A histidine on a loop near the target's N-terminus is the landmark of this site, which also includes a set of largely hydrophobic strands. The target is a Roadblock/LAMTOR2 domain-containing protein from Cryptococcus, and the binder is a 125-residue nanobody. All structures and binding outcomes here come from computation, not measurement.

Target sequence: MEQLASHPNVIGTIILSRTDNAIIKTTGNVFDGEGGKRYAAAVENIVKSVADALAACTDGEKDELRFMRIRTMKHELIITPDEKYILVVLQDPGQ

Starting nanobody: QVQLQESGGGLVQAGGSLRLSCAASGGSFRLLVLGWFRQAPGKEREFVAASSSVGGSTYYADSVRGRFTISRDNAKNTVYLEMNSLKPEDTAVYYCAALWPSVSGGRLTYEDAFWGQGTQVTVSS

Here is the predicted structure of the unmutated complex.
Amino acid sequence: MEQLASHPNVIGTIILSRTDNAIIKTTGNVFDGEGGKRYAAAVENIVKSVADALAACTDGEKDELRFMRIRTMKHELIITPDEKYILVVLQDPGQ
Amino acid sequence: QVQLQESGGGLVQAGGSLRLSCAASGGSFRLLVLGWFRQAPGKEREFVAASSSVGGSTYYADSVRGRFTISRDNAKNTVYLEMNSLKPEDTAVYYCAALWPSVSGGRLTYEDAFWGQGTQVTVSS
Repeated sequence: MEQLASHPNVIGTIILSRTDNAIIKTTGNVFDGEGGKRYAAAVENIVKSVADALAACTDGEKDELRFMRIRTMKHELIITPDEKYILVVLQDPGQ
Repeated sequence: QVQLQESGGGLVQAGGSLRLSCAASGGSFRLLVLGWFRQAPGKEREFVAASSSVGGSTYYADSVRGRFTISRDNAKNTVYLEMNSLKPEDTAVYYCAALWPSVSGGRLTYEDAFWGQGTQVTVSS
């Protein structure tokens, strides 16, 4: 029990489908209703923009965005895309 | 949809070792919290071990800590449970479980988990 309690304070999670950007599942009150929709749209834009920017840095070499950690003053946003889904975790920044 | 298939169960003498495998298909394996539960006849299903998708943390029930090791191979979509120093009390059907990470700090619960069909482990004295 105590080993599990030592993890960062997770505020919410979102599972996004990449094929239609639908929200598959959310946890955490921050993502109820419109909160979840706003974060899902923001993450979609972030993932696309970062992937496009990085692709511009390579001469057509195949690569995949696999993990992003974005820390702001209030939060840490962890984004883990794969082929079908994006896992989004919002948590306290840790430090 | 994630589908899970356990293998590697069997009969083993006390003090022996056994390795369980759980192959996953139809989902994004590396994003999932993966774990093992077990159920002895007439008893409730109990948590054994879990491997978190984020951070790579592992968790164990007190009854198995130090004897069992969970690991995962994302390339093969497989989670393993290495069981050493087996005791007759470890006799049970072992179930593989998977779930999306949540605010529960990665604690695996059977209410929201995808389950395999189970594999029997029998430890003779």

Numbering runs sequentially along each chain, without an antibody scheme. Mutations are always in the binder, and each variant is compared with the working design, the best so far.

## Variant 1: positions 100 and 105

In CDR3, Trp100 packs against target Ile15 and Tyr85, while Gly105 grazes target Leu4 and His7. What does Trp100→Glu + Gly105→Leu do to affinity?

Prediction: It reduces it, and the starting design stays. The model cannot place this variant with confidence. A charge on a hydrophobic patch is a plausible cause, but Leu105 may also contribute.

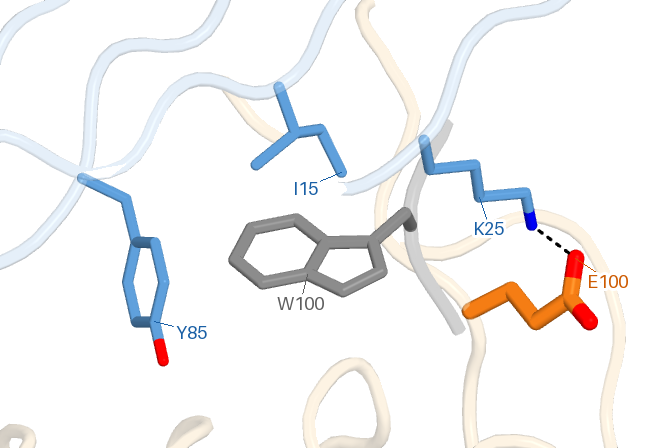
Trp100→Glu near target Ile15, Lys25 and Tyr85, with the old side chain gray, the new one orange and target residues blue. Each close-up shows one of several predicted models, with close polar atoms joined by dashes; the discussion ignores those that don't recur across predictions.

## Variant 2: positions 55 and 57

Neither Gly55 nor Ser57, in CDR2, has a steady target contact. Does Gly55→Leu + Ser57→Arg tighten or loosen the modelled complex?

Prediction: It tightens it greatly, and both mutations enter the working design. Leu55 packs against target Val10 and Val89, and Arg57 hydrogen-bonds to target His7. The pose shifts, bringing binder Val54 onto target Thr80 and Leu87. The longer side chains probably cover previously unused surface.

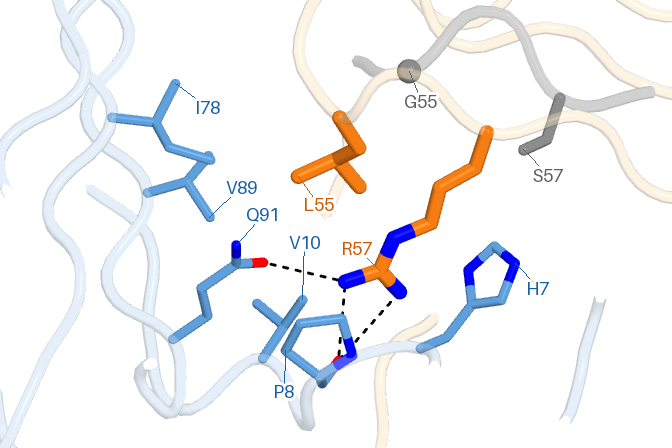
Gly55→Leu + Ser57→Arg near target His7, Val10 and Val89.

## Variant 3: positions 99, 102 and 107

In CDR3, Ser102 touches target Thr27, while Leu99 and Arg107 now lack steady contacts. Imagine a binder differing only by Leu99→Phe + Ser102→Thr + Arg107→Tyr. How would its affinity compare?

Prediction: Higher, and all three are kept. Phe99 meets target Leu4, Thr102 adds target Lys25, and Tyr107 lies against target Gln3, Ala5 and Ser6. In a shifted pose, target His7 trades its hydrogen bond with binder Arg57 for a backbone bond with binder Gly106. Broader packing likely helps, though no single mutation can be credited.

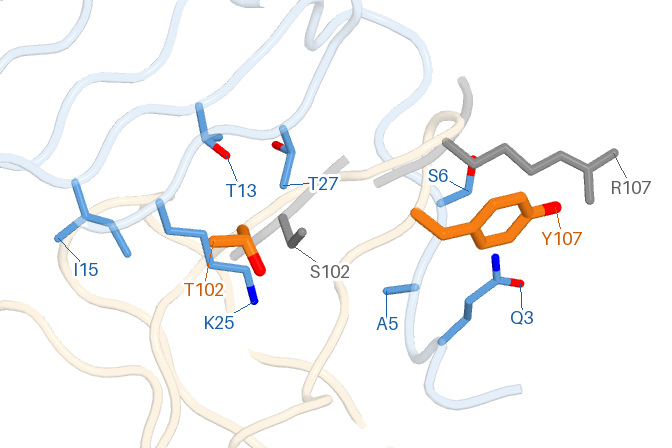
Ser102→Thr + Arg107→Tyr near target Gln3, Ala5, Ser6, Lys25 and Thr27.

## Variant 4: positions 31, 106 and 110

Leu31, in CDR1, contacts target Thr80, Asp82, Tyr85 and Leu87. Gly106 bonds to target His7, and Tyr110 covers target Glu2 to Leu4, with a backbone bond to Glu2. Does Leu31→Ile + Gly106→Arg + Tyr110→Gln hurt or help binding?

Prediction: It hurts badly and is discarded. The pose moves, Ile31 loses target Asp82, and neither Arg106 nor Gln110 holds a contact. Losing both backbone bonds may loosen the grip on the target's N-terminal segment.

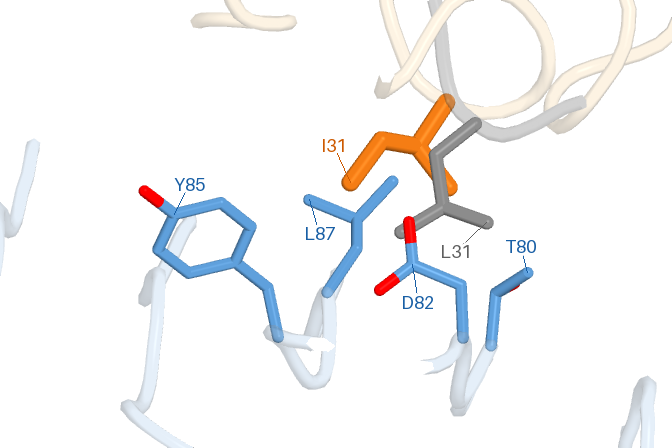
Leu31→Ile near target Thr80, Asp82, Tyr85 and Leu87.

## Variant 5: positions 59, 103 and 110

Tyr59, in CDR2, touches target Ala5 and hydrogen-bonds to His7. Val103 packs against target His7 and Val10, with a backbone bond to Thr27, and Tyr110 covers target Glu2 to Leu4. What happens to affinity with Tyr59→Trp + Val103→Tyr + Tyr110→Ala?

Prediction: It falls, so the working design stands. Trp59 bonds to the target's Ser6 backbone instead, Tyr103 loses target His7 and the Thr27 bond, and Ala110 scarcely reaches the target. Any of these could be responsible.

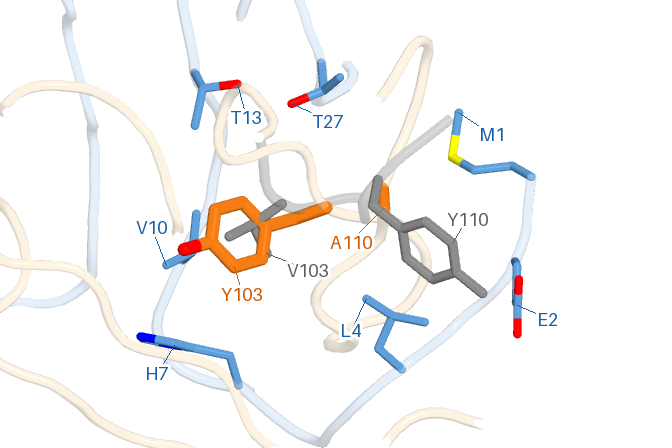
Val103→Tyr + Tyr110→Ala near target Glu2, Leu4, His7, Val10 and Thr27.

## Variant 6: positions 107 and 112

Tyr107 rests on target Gln3, Ala5 and Ser6, and Asp112 brushes target Lys25. Is the modelled complex tighter or looser with Tyr107→Asn + Asp112→Thr?

Prediction: Much looser, and neither is kept. Asn107 loses target Ala5, and Thr112 has no steady contact. Both the missing ring and the lost negative charge near Lys25 may matter.

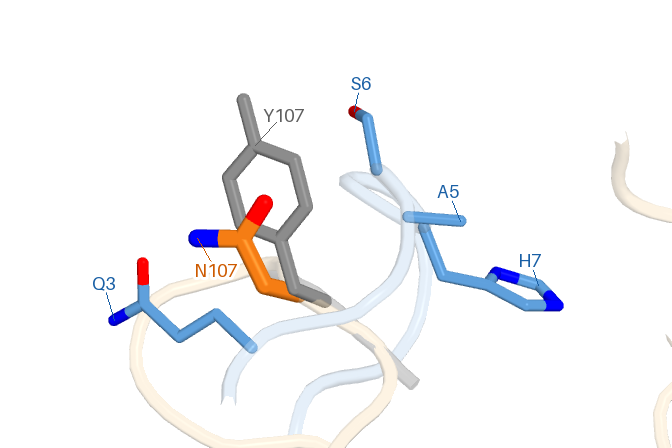
Tyr107→Asn near target Gln3, Ala5 and Ser6.

## Variant 7: position 109

Thr109, in CDR3, only skims target Glu2 and Gln3. How would a binder differing by Thr109→Val compare in affinity?

Prediction: Higher, making this the working design. Val109 packs against target Met1, Glu2 and Gln3. Elsewhere, binder Arg57 regains its bond to target His7, and binder Trp100 and Thr102 reach target Leu87 and Ile15, respectively. Swapping a hydroxyl for a methyl preserves shape and probably favors nonpolar packing.

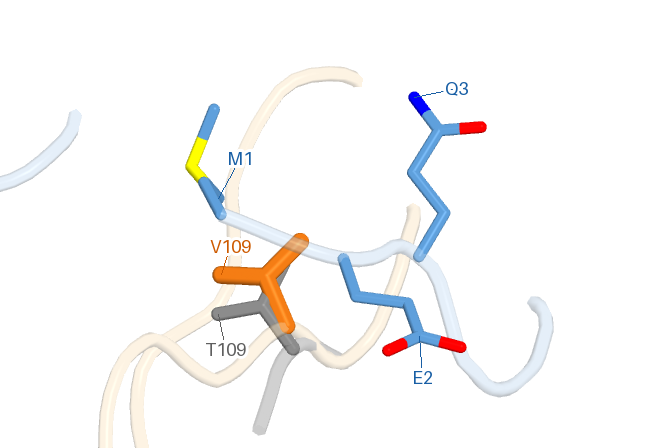
Thr109→Val near target Met1, Glu2 and Gln3.

## Variant 8: position 111

Glu111 touches target Met1 and forms a salt bridge with Lys25. Does Glu111→Asn hurt or help binding?

Prediction: Neither, and Glu111 stays. Asn111 keeps target Met1 and bonds to the Glu2 backbone. Binder Asp112 takes over the salt bridge, which may offset the loss.

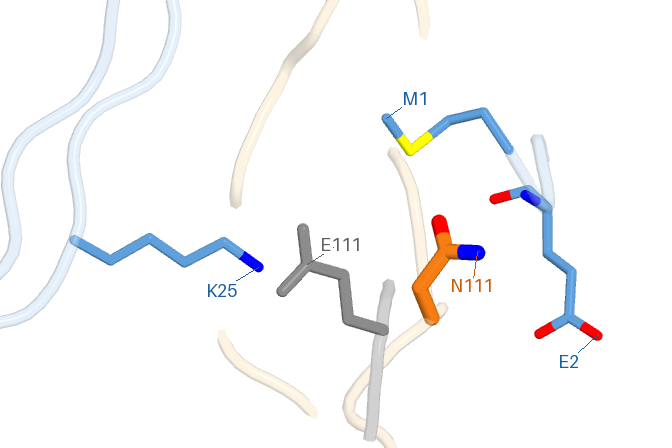
Glu111→Asn near target Met1, Glu2 and Lys25.

## Variant 9: position 103

Val103 sits against target His7 and Val10 and bonds through its backbone to Thr27. What does Val103→Ala do to affinity?

Prediction: It reduces it sharply, so valine remains. Ala103 keeps target Val10 and the backbone bond but loses His7, and binder Trp100, Thr102 and Ser104 each lose a contact. Valine's two methyl groups apparently help seat this stretch of CDR3.

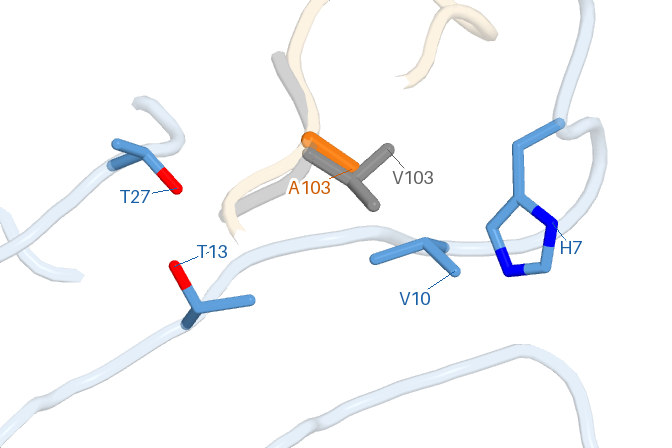
Val103→Ala near target His7, Val10 and Thr27.

## Variant 10: positions 55 and 104

Leu55 now contacts target His7 and Val89, and Ser104 contacts target Thr27. Does Leu55→Phe + Ser104→Ile tighten or loosen the modelled complex?

Prediction: It loosens it considerably and is dropped. Phe55 adds target Val10 and Ile104 adds target Met1, yet binder Arg57 loses its bond to target His7. The extra bulk may disturb the fit, though the contacts do not explain so large a loss.

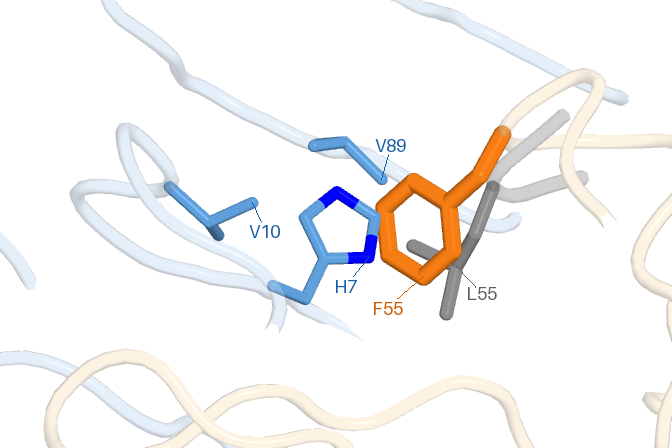
Leu55→Phe near target His7, Val10 and Val89.

## Variant 11: positions 107 and 111

Tyr107 spans target Gln3, Ala5 and Ser6, and Glu111 pairs with target Lys25. Where would Tyr107→Arg + Glu111→Arg leave affinity?

Prediction: Below that of the working design, which stays. Arg107 retains only target Ala5, and Arg111 barely reaches target Glu2. Binder Asp112 again takes up the salt bridge, so reduced packing seems the likelier cause.

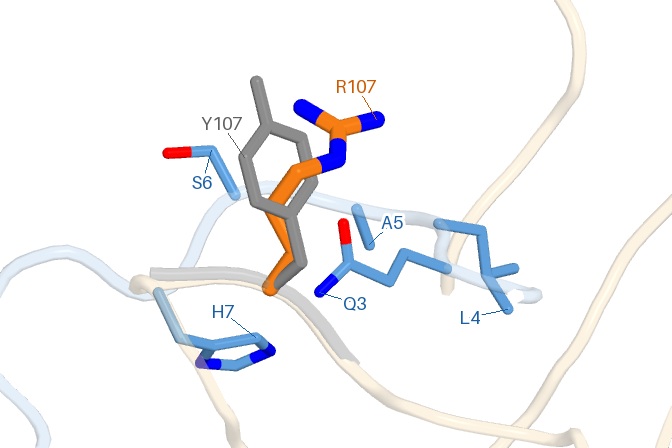
Tyr107→Arg near target Gln3, Ala5 and Ser6.

## Variant 12: position 55

Leu55 lies against target His7 and Val89. Is binding hurt or helped by Leu55→Thr?

Prediction: Hurt severely, and leucine is retained. Thr55 merely grazes target Val89 and Gln91, and binder Arg57 loses its bond to target His7. Threonine is probably too short and polar for this patch.

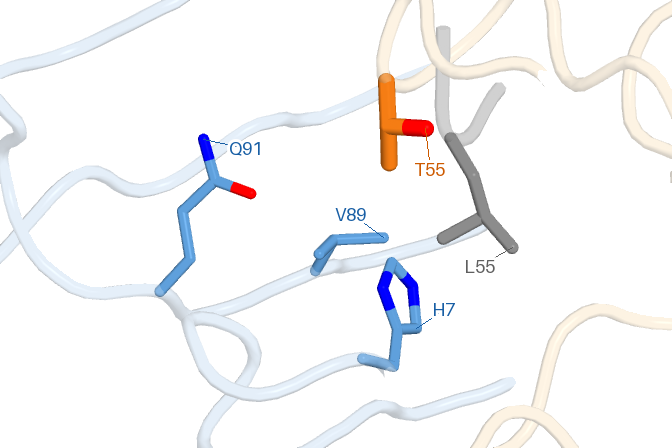
Leu55→Thr near target His7, Val89 and Gln91.

## Variant 13: positions 106 and 107

Gly106 shares a backbone hydrogen bond with target His7, while Tyr107 packs against target Gln3, Ala5 and Ser6. How does Gly106→Leu + Tyr107→Leu affect affinity?

Prediction: It lowers it, and both are discarded. The pose shifts, the backbone bond disappears, and neither leucine packs firmly. Binder framework residues Phe37 and Phe47 also leave target Leu4. As with arginine earlier, a side chain at 106 may obstruct the close backbone approach.

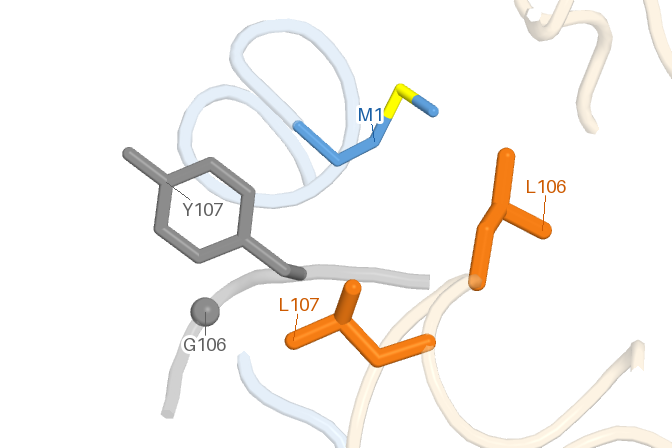
Gly106→Leu + Tyr107→Leu near target Met1, with the old binder laid onto the new pose.

## Variant 14: position 109

Val109 contacts target Met1, Glu2 and Gln3. Does Val109→Tyr tighten or loosen the modelled complex?

Prediction: It loosens it markedly, so valine stays. Tyr109 touches the same three residues, while binder Trp100, Thr102 and Ser104 each lose a contact. The ring may displace CDR3, but its own contacts do not explain the result.

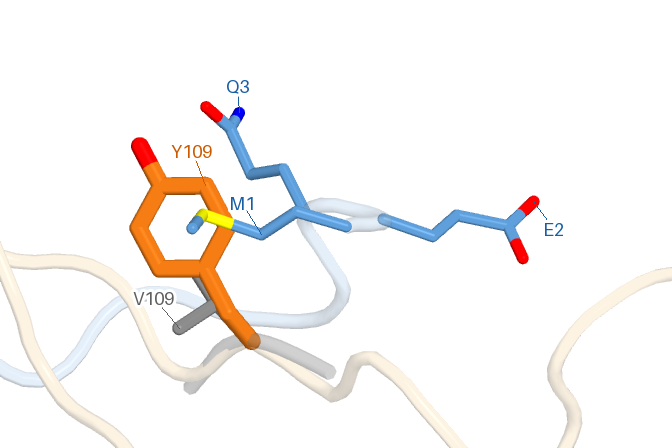
Val109→Tyr near target Met1, Glu2 and Gln3.

## Variant 15: positions 107 and 109

Together, Tyr107 and Val109 cover target Met1 to Gln3, Ala5 and Ser6. How would affinity compare with Tyr107→Thr + Val109→Asn?

Prediction: Lower, leaving the working design unchanged. Thr107 contacts target Leu4 and Ala5, while Asn109 only brushes target Lys25. These small polar side chains seem to cover the N-terminal segment less well.

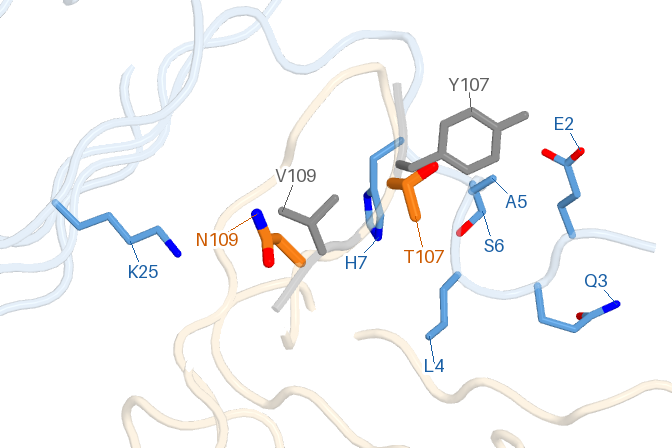
Tyr107→Thr + Val109→Asn near target Gln3, Leu4, Ala5 and Lys25.

## Variant 16: position 32

Leu32, in CDR1, makes no steady contact with the target. Does Leu32→Tyr hurt or help binding?

Prediction: It helps, and joins the working design. Tyr32 has no steady contact either, so the interface offers no explanation. It might support the binder's own loops.

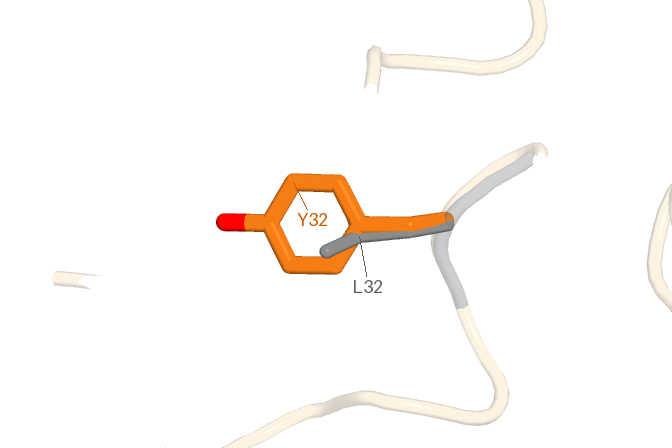
Leu32→Tyr, with no target residue close enough to be drawn.

## Variant 17: positions 31, 109 and 110

Leu31 contacts target Thr80, Asp82, Tyr85 and Leu87, and Val109 covers target Met1 to Gln3. Tyr110 touches target Leu4 and hydrogen-bonds to Glu2 through both backbone and side chain. What does Leu31→Ile + Val109→Arg + Tyr110→Phe do to affinity?

Prediction: It reduces it greatly, and none is kept. Ile31 loses target Thr80, Arg109 loses target Glu2, and Phe110 lacks the hydroxyl for the side-chain bond. These losses may add up, but their shares cannot be separated.

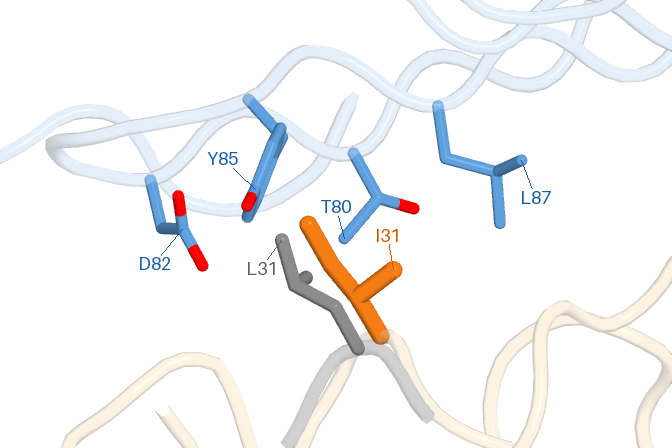
Leu31→Ile near target Thr80, Asp82, Tyr85 and Leu87.

## What the target wants

The best design is variant 16, carrying Leu32→Tyr + Gly55→Leu + Ser57→Arg + Leu99→Phe + Ser102→Thr + Arg107→Tyr + Thr109→Val. It is predicted to bind far better than the start, with a confidently modelled interface.

Final nanobody: QVQLQESGGGLVQAGGSLRLSCAASGGSFRLYVLGWFRQAPGKEREFVAASSSVLGRTYYADSVRGRFTISRDNAKNTVYLEMNSLKPEDTAVYYCAAFWPTVSGGYLVYEDAFWGQGTQVTVSS

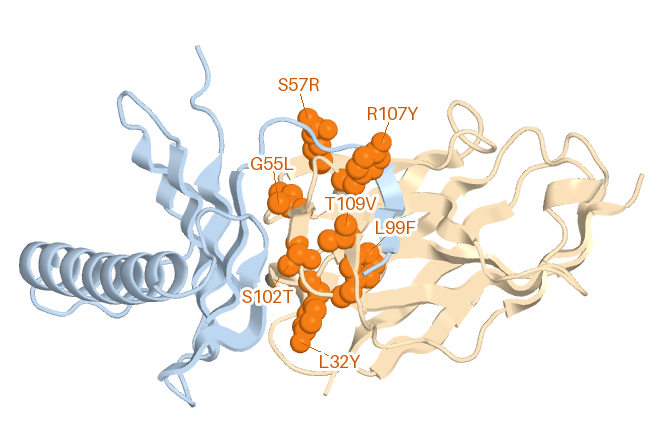
The whole final complex, with the target pale blue, the binder pale orange and side chains that differ from the start as orange spheres.

The predictions favor well-sized nonpolar side chains around target His7: leucine at binder position 55 and valine at 103, with Arg57 and Tyr59 alongside. On the target's hydrophobic strands, they favor keeping binder Leu31 and Trp100, although neither was changed alone.

Along the target's N-terminal segment, the favored binder has backbone hydrogen bonds from Gly106, Leu108 and Tyr110, aromatic rings at 99, 107 and 110, and a compact valine at 109. Tyrosine at 32 is favored without steady contact, while position 111 tolerates asparagine.

The clearest things to avoid are threonine at 55, alanine at 103 and tyrosine at 109, each predicted to be very costly alone. Every variant replacing Gly106, Tyr107 or Tyr110 also fares worse in the model, though always with other mutations present.